Client: What surface does the binder cover on this ribonuclease H from Anaerobutyricum?

Consultant: Mostly a helical patch, part greasy and part charged, along with the loops around it.

Client: The target is MEVHIYIGTDSKAPRVQPRKYGYVLACTLKGKLATKQGFKETTGTYNRATLEAITEAVARVVKPSEIHIHTENVLILTMLEENLDRWEQNGYVTTKGEPVANGDLWKQLKEKAGENLLLSEPGKHEYSMWIQEQLKRVTTNC

The starting design, a 69-residue minibinder, is QSLEEEIDRLAKKMVKYMRKLRRKGGPPEKLIELMDEIGERNKEDAKEIIAVAKRFEKEYEAYIKELSQ

Here is the predicted structure of the unmutated complex.
Amino acid sequence: MEVHIYIGTDSKAPRVQPRKYGYVLACTLKGKLATKQGFKETTGTYNRATLEAITEAVARVVKPSEIHIHTENVLILTMLEENLDRWEQNGYVTTKGEPVANGDLWKQLKEKAGENLLLSEPGKHEYSMWIQEQLKRVTTNC
Amino acid sequence: QSLEEEIDRLAKKMVKYMRKLRRKGGPPEKLIELMDEIGERNKEDAKEIIAVAKRFEKEYEAYIKELSQ
């Protein structure tokens, strides 16, 4: 089954700060589009927030799927495509022995992905503007 | 041009080069080490990520020259 995950954040600033993120899961079932979505607040870097969004969305995929992950965060997609399998094999430590940044979330992502195939789709996407509008409406009274 | 845009540009190149290398028998260990280095805990500084990515590009070009001999 082909599933598309579309990611958005309210800021790309690299520093640790409060942030909002959102995602849309979409698939076509017998010619009909089905979607799910989620929006949350978190504190962390742009990269950590992106990983949180991806991990949460992947966890909501019920059937074994090819999962296309759409985000403007090209660096995260690079690490997903080129590094994640090696990091899983090495316990989330680089070949030089340094800890992987956000290794806890990378481990969770791999675990929640299970048998699903994760595919990279870098750049702006069809939900980019919609997610941005939804993030303006997210209000937390925690 | 922002540092974030430069990171995105360089990361796209790294993926492109790694895909080409997989079609040619896989990347050499030095390039794998540099690919790991962008994910190290202490490499979330944009300038450090850019420096590693530029070293990757230089090492890639040197390796491609060796293969074409």
């Amino acid at each position: 089954m082909e599933v598309h995950i579309y990611i958005g954040t309210d800021s790309k600033a690299p520093r640790v700060q409060p942030r909002k993120y959102g995602y849309v899961l979409a698939c076509t079932l017998k010619g009909k589009l089905a979607t799910k979505q989620g929006f949350k607040e978190t504190t962390g870097t742009y990269n950590r927030a992106t990983l949180e969004a991806i991990t949460e969305a992947v966890a909501r995929v019920v059937k074994p799927s090819e999962i296309h992950i759409h985000t403007e965060n090209v660096l995260i997609l690079t690490m997903l495509e080129e590094n994640l399998d090696r990091w899983e094999q090495n316990g989330y430590v680089t070949t030089k022995g340094e800890p992987v940044a956000n290794g806890d979330l990378w481990k969770q992502l791999k675990e929640k992905a299970g048998e699903n195939l994760l595919l990279s789709e870098p750049g702006k996407h069809e939900y980019s503007m919609w997610i941005q509008e939804q993030l303006k409406r997210v209000t937390t009274n925690c | 041009q922002s540092l974030e845009e430069e990171i995105d540009r360089l990361a796209k190149k790294m993926v492109k080069y790694m895909r080409k290398l997989r079609r040619k028998g896989g990347p050499p260990e030095k390039l794998i080490e540099l690919m790991d280095e962008i994910g190290e805990r202490n490499k979330e500084d944009a300038k450090e990520i850019i420096a590693v990515a530029k070293r990757f590009e230089k090492e890639y070009e040197a390796y491609i020259k060796e293969l074409s001999q």

Consultant: Every structure and outcome here comes from prediction, and no binding has been measured. Each step changes the running best and is compared with it.

Client: Start with R41Q and E44A, in the binder's loop. R41 lies against target P99, their backbones hydrogen bonded, while E44 touches target A101 and hydrogen bonds to N102.

Consultant: Computed binding goes down sharply. Q41 rests on target A101, A44 only grazes P14, and binder G39 loses its backbone bond to A101. The loop seems to lose its moorings, though either change could be responsible.

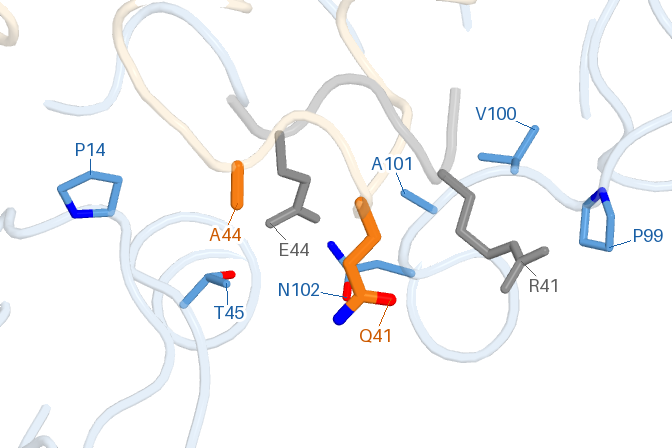
R41Q and E44A near target P99, A101 and N102, with old side chains gray, new ones orange and target residues blue. Dashes in these pictures mark polar contacts in a single prediction; the text follows the consensus of the predictions, so the two can differ.

Client: What about I38L with R41I? I38, in helix 2, sits against target L75, and R41 against P99.

Consultant: This pair is predicted to strengthen binding and becomes the running best. L38 only brushes target L75 and M79, and I41 brushes A101. Elsewhere, binder R19 gains a hydrogen bond to the backbone of target S120, so the benefit may come from the binder settling differently.

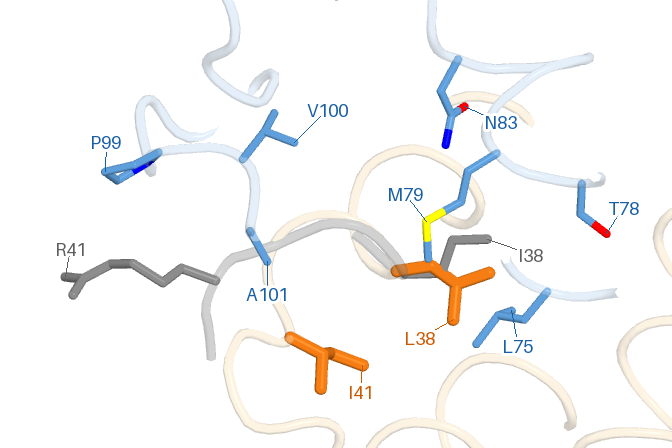
I38L and R41I near target L75, M79, P99 and A101.

Client: Next come I7L, K12R and E44F. In helix 1, I7 grazes target L75 and K12 touches V74. E44 now lies against target P14 and hydrogen bonds to T45 and N47.

Consultant: The variant is a far poorer predicted binder, with no reliable placement on the target. Phenylalanine cannot make the glutamate's side-chain hydrogen bonds, a plausible cause, but the other changes may contribute.

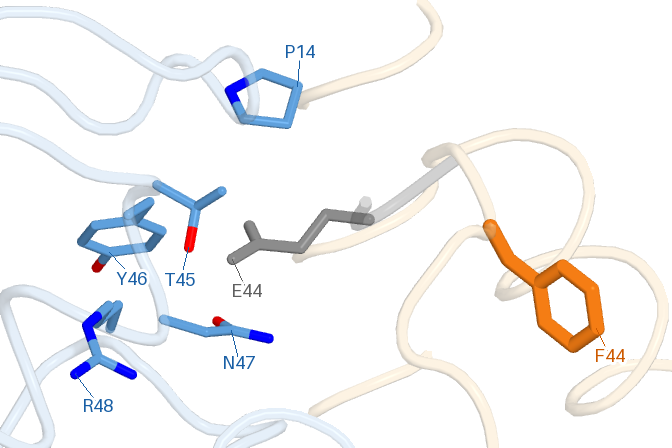
E44F overlaid on the earlier pose, near target P14, T45 and N47.

Client: And V15L alone? That helix 1 valine touches target T78.

Consultant: Computed binding goes up, and L15 is carried forward. It keeps target T78 and also reaches V74 and P122. The longer side chain probably fills this largely nonpolar patch better.

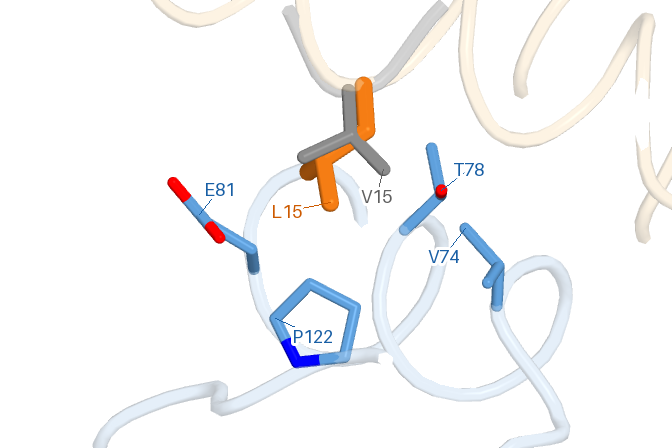
V15L beside target V74, T78 and P122.

Client: How does K16E fare? Its neighbour L15 is at the interface, but K16 has no lasting target contact.

Consultant: Predicted binding is about the same, so K16 stays. The glutamate finds no partner either, which likely explains why reversing the charge matters so little.

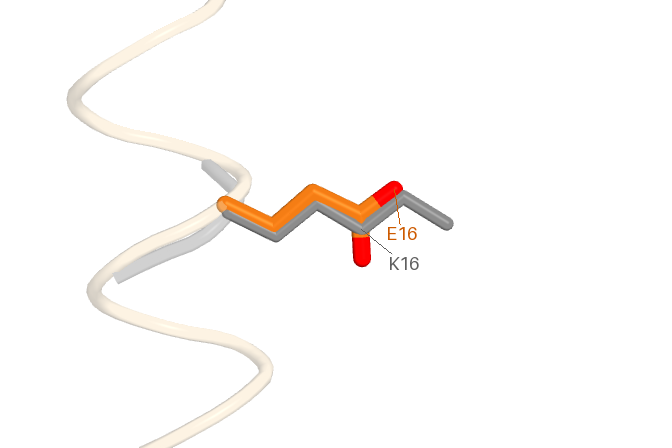
K16E, with no target residue close enough to draw.

Client: Take R19G, I32P and L38I. R19, in helix 1, forms a salt bridge with target E81 and bonds to the S120 backbone. In helix 2, I32 touches target R86, and L38 grazes L75 and M79.

Consultant: The calculation strongly disfavors them and finds no dependable pose. Glycine removes the salt-bridging side chain, and both glycine and proline tend to destabilize helices, so there are several possible causes.

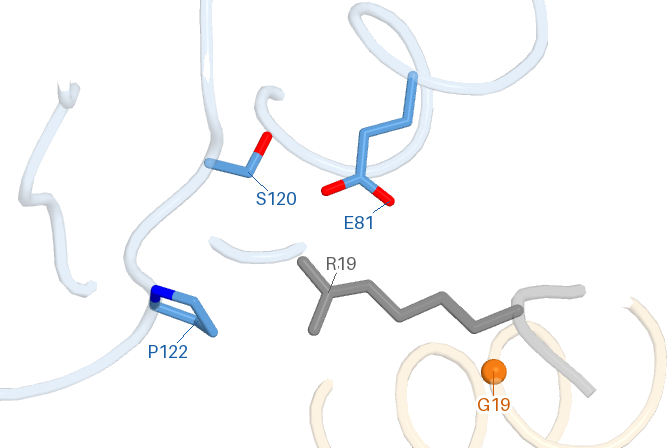
R19G near target E81, S120 and P122.

Client: What of M35I, E37D and I49L? In helix 2, M35 touches target T78 and N83, and E37 forms a salt bridge with K96. I49, in helix 3, touches target L75.

Consultant: Computed binding falls steeply. D37 and L49 keep their partners. I35 keeps target T78 and a backbone bond to N83 but stops packing against N83, and binder E44 loses its bonds to T45 and N47. A branched residue may fit position 35 badly, though this step doesn't isolate it.

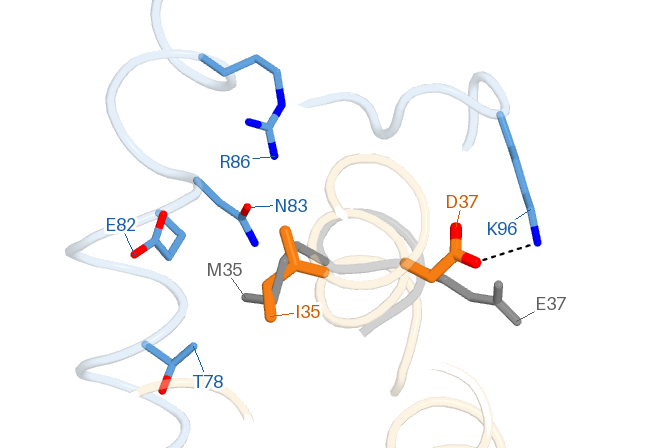
M35I and E37D near target T78, N83 and K96.

Client: Now M14H, G39L and E40Y. M14, in helix 1, skims target L75 and T78. In helix 2, G39 shares a backbone bond with target A101, while E40 bonds to T94 and touches E98.

Consultant: They are predicted to weaken binding greatly. H14 skims the same residues, and Y40 touches target T94 and bonds to E98. L39 meets target M79 and N83, but the A101 bond is gone. Perhaps that close backbone approach needs glycine's small size.

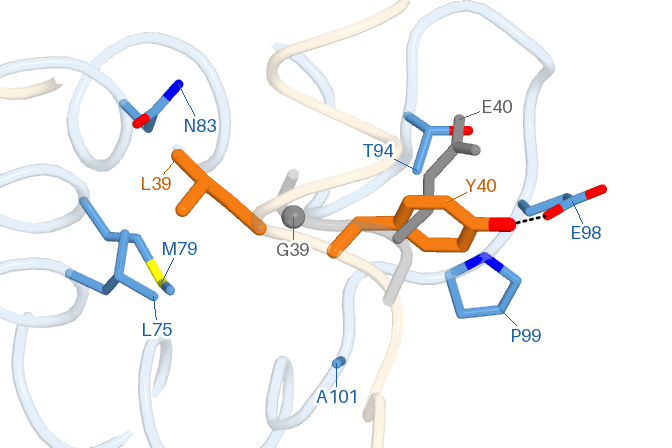
G39L and E40Y near target M79, N83, T94, E98 and A101.

Client: What does R22N do? This helix 1 arginine forms salt bridges with target E81 and E82.

Consultant: The calculation sees little difference, and R22 stays. N22 hydrogen bonds to target E82, so a neutral polar contact appears to be enough here.

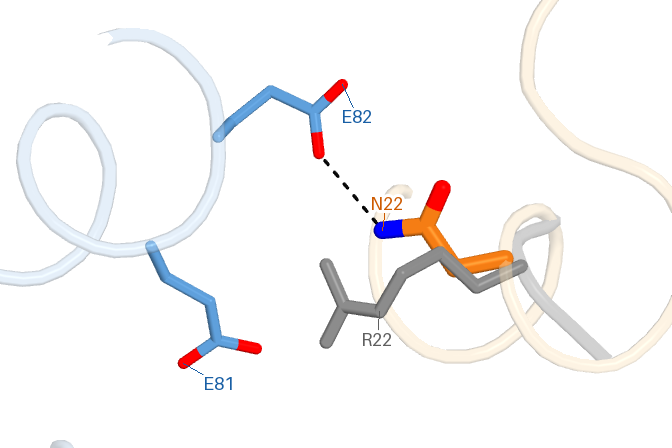
R22N beside target E81 and E82.

Client: And E4G, near the start of helix 1? E4 rests against target K12 and P14.

Consultant: Computed binding hardly moves, and the change is not kept. G4 has no steady contact, while binder I7 and D8 pick up target L75 and V74. Either the glutamate adds little or these contacts compensate.

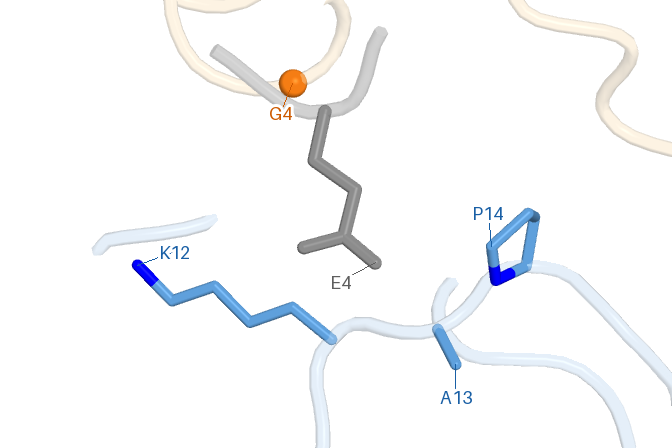
E4G near target K12, A13 and P14.

Client: Suppose R22N comes with M35F. R22 pairs with target E81 and E82, and M35 lies against T78 and N83.

Consultant: That makes a much poorer predicted binder. N22 again bonds to target E82. F35 touches T78, E82 and N83 but loses the backbone bond to N83, and binder D36 loses a bond to target T95. Since R22N alone is neutral, M35F is the likely cause, its rigid ring perhaps displacing helix 2.

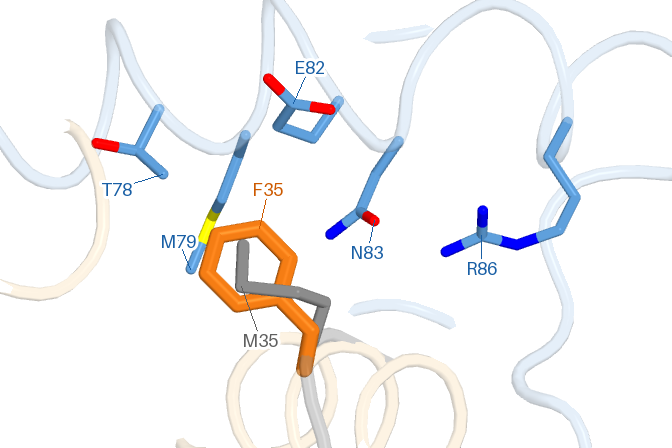
M35F among target T78, E82 and N83.

Client: Consider K12A, L15P and E44K. Binder K12 touches target V74, L15 covers V74, T78 and P122, and E44 hydrogen bonds to T45 and the backbone of Y46 and N47.

Consultant: The set is heavily disfavored by the calculation, and no pose is trustworthy. Proline may disrupt helix 1, and lysine cannot accept hydrogen bonds as glutamate does. Their effects can't be separated.

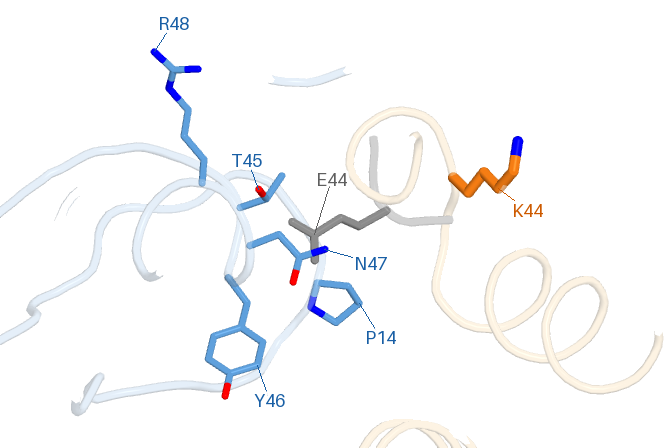
E44K near target T45, Y46 and N47.

Client: How about K12Y and E40H? Binder K12 sits on target V74, and E40 bonds to T94 and touches E98.

Consultant: Computed binding goes down. Y12 adds target P122, but binder L15 loses V74, and H40 keeps only E98. The lost T94 bond or crowding by tyrosine might outweigh the added contact.

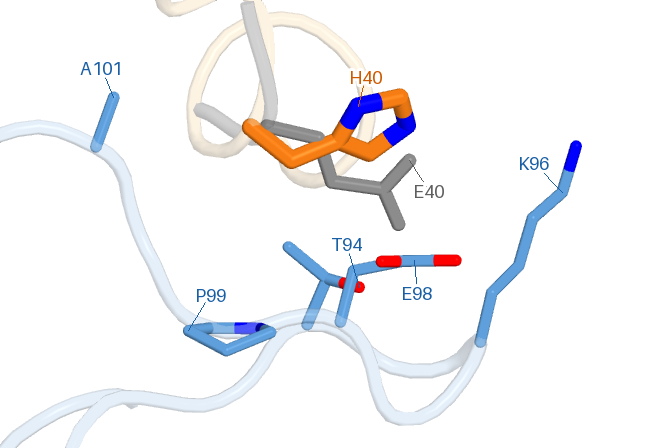
E40H near target T94 and E98.

Client: What happens with R22H, again replacing the arginine that bridges to target E81 and E82?

Consultant: Predicted binding is essentially unchanged, so the running best stands. Like asparagine, histidine hydrogen bonds to target E82, which suggests the salt bridges are dispensable.

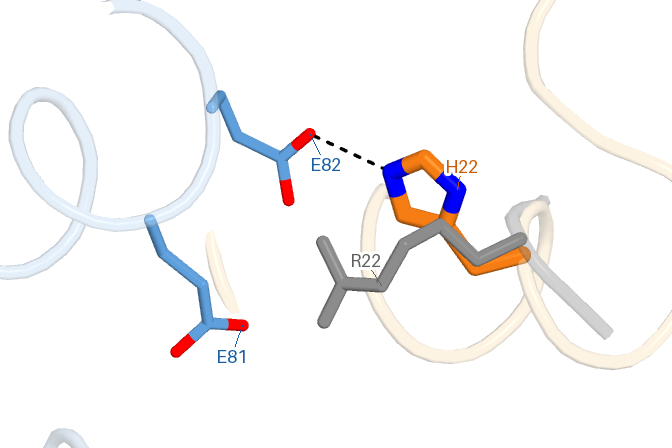
R22H beside target E81 and E82.

Client: Then D8A, E40D and E44W? D8, in helix 1, grazes target E72 and V74. E40 bonds to target T94, and E44 to T45, Y46 and N47.

Consultant: These are predicted to weaken binding. A8 grazes the same residues, the shorter D40 loses the T94 bond, and W44 has no stable contact. Binder L15 also slips off target V74 and T78. The lost polar contacts are a reasonable explanation, though no single change can be blamed.

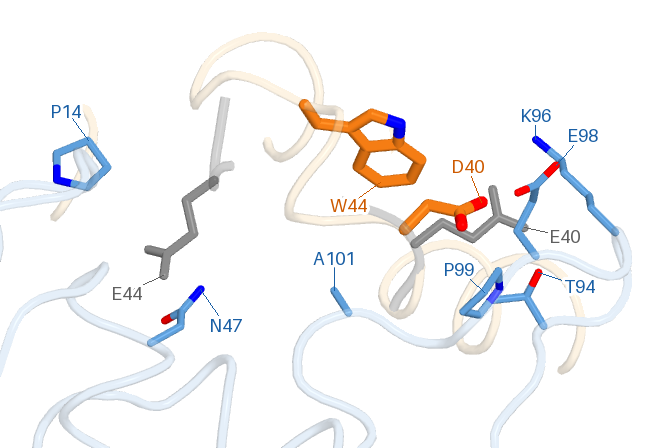
E40D and E44W near target P14, N47, T94 and E98.

Client: Try M14N, M35L and D36E. M14 skims target L75 and T78, and M35 touches T78 and N83. D36, in helix 2, forms a salt bridge with target R86 and bonds to W87 and T95.

Consultant: Computed binding drops a long way, leaving no credible pose. Glutamate keeps the charge but may be too long for the network around D36. The two methionine replacements could also be at fault.

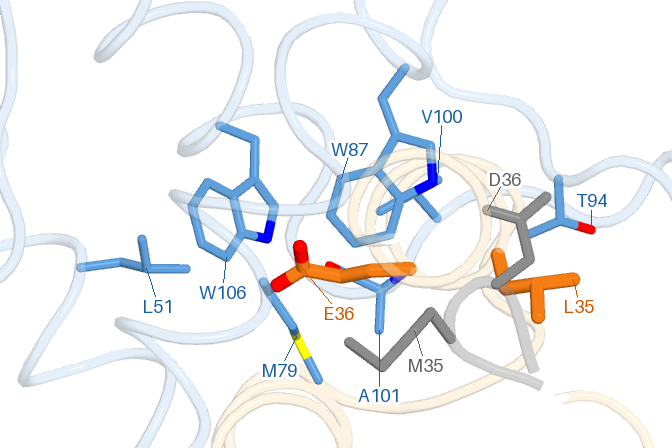
D36E and M35L overlaid on the earlier pose, near target M79, W87 and T94.

Client: And R22F, at the position paired with target E81 and E82?

Consultant: The calculation disfavors it strongly. F22 makes no lasting contact, and binder E44 loses its bond to target T45. Arginine, asparagine and histidine can all donate a hydrogen bond to E82 and phenylalanine cannot, so the site seems to need polarity more than charge.

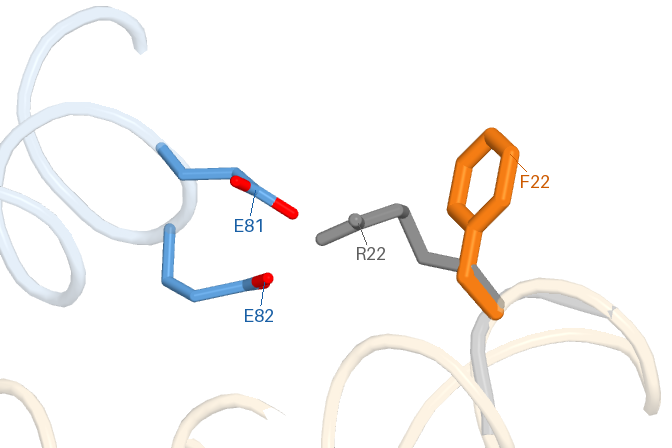
R22F beside target E81 and E82.

Client: What about M18L, E40R and K43D? M18, in helix 1, touches target E82. E40 bonds to T94 and touches E98, and K43, in the loop, grazes target P14 and T45.

Consultant: This is a better predicted binder and becomes the running best. L18 keeps target E82, R40 forms a salt bridge with E98, and D43 hydrogen bonds to T45, N47 and N102. Binder E44 shifts to target R15 and V16. Replacing a like-charge pairing and anchoring the loop may both help, but the credit belongs to the set.

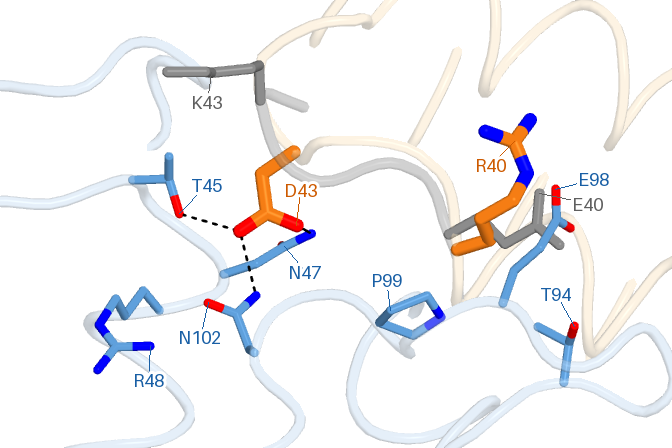
E40R and K43D near target T45, N47, E98 and N102.

Client: And D36W with D43Q? D36 engages target R86, W87, T94 and T95, while D43 bonds to T45, N47 and N102.

Consultant: Binding is predicted to weaken severely, and the binder has no convincing placement. Both changes remove a short, charged hydrogen-bond acceptor, and tryptophan adds considerable bulk. Either could upset the fit.

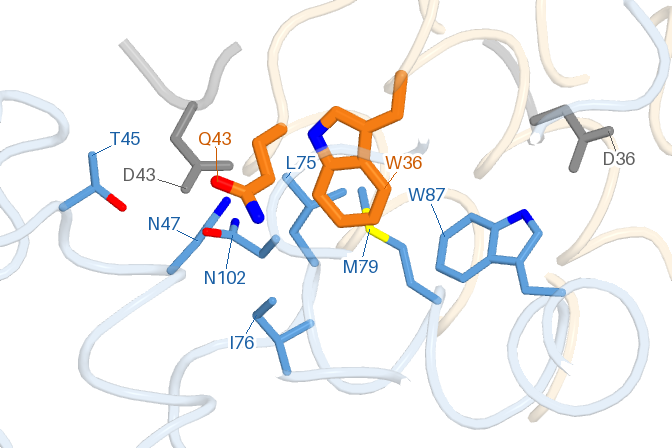
D36W and D43Q overlaid on the earlier pose, near target T45, N47, W87 and N102.

Client: Which design comes out best overall?

Consultant: The one carrying V15L, M18L, I38L, E40R, R41I and K43D. It is a far better predicted binder than the start, and its interface is modelled with confidence.

Its sequence is QSLEEEIDRLAKKMLKYLRKLRRKGGPPEKLIELMDELGRINDEDAKEIIAVAKRFEKEYEAYIKELSQ

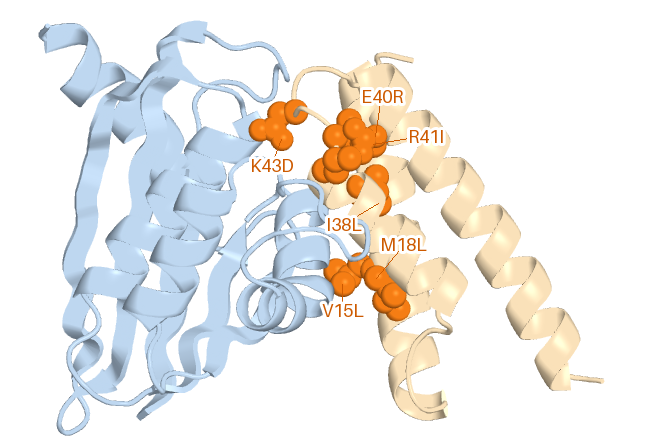
The final complex, with the target pale blue, the binder pale orange and side chains that differ from the start as orange spheres.

Client: So what does this target want from a binder?

Consultant: On helix 1, the predictions favor leucine at 15 against target V74 and P122, and a hydrogen-bond donor at 22 facing E82. They also favor designs that keep R19 paired with target E81. Positions 4 and 16 tolerate the changes tried.

On helix 2, they favor flexible methionine at 35 against target T78 and N83, aspartate at 36 for R86, W87 and T95, and glycine at 39 beside the A101 backbone. The best design adds arginine at 40 opposite target E98, and has acidic loop residues at 43 and 44 bonding to the region around T45 and to V16. Most of these preferences rest on grouped changes, so they are less certain than those at 15 and 22.

The predictions argue against phenylalanine at 22 or 35 and, more tentatively, against proline within the helices, bulk at 36 or 39, and giving up the loop's hydrogen-bond acceptors.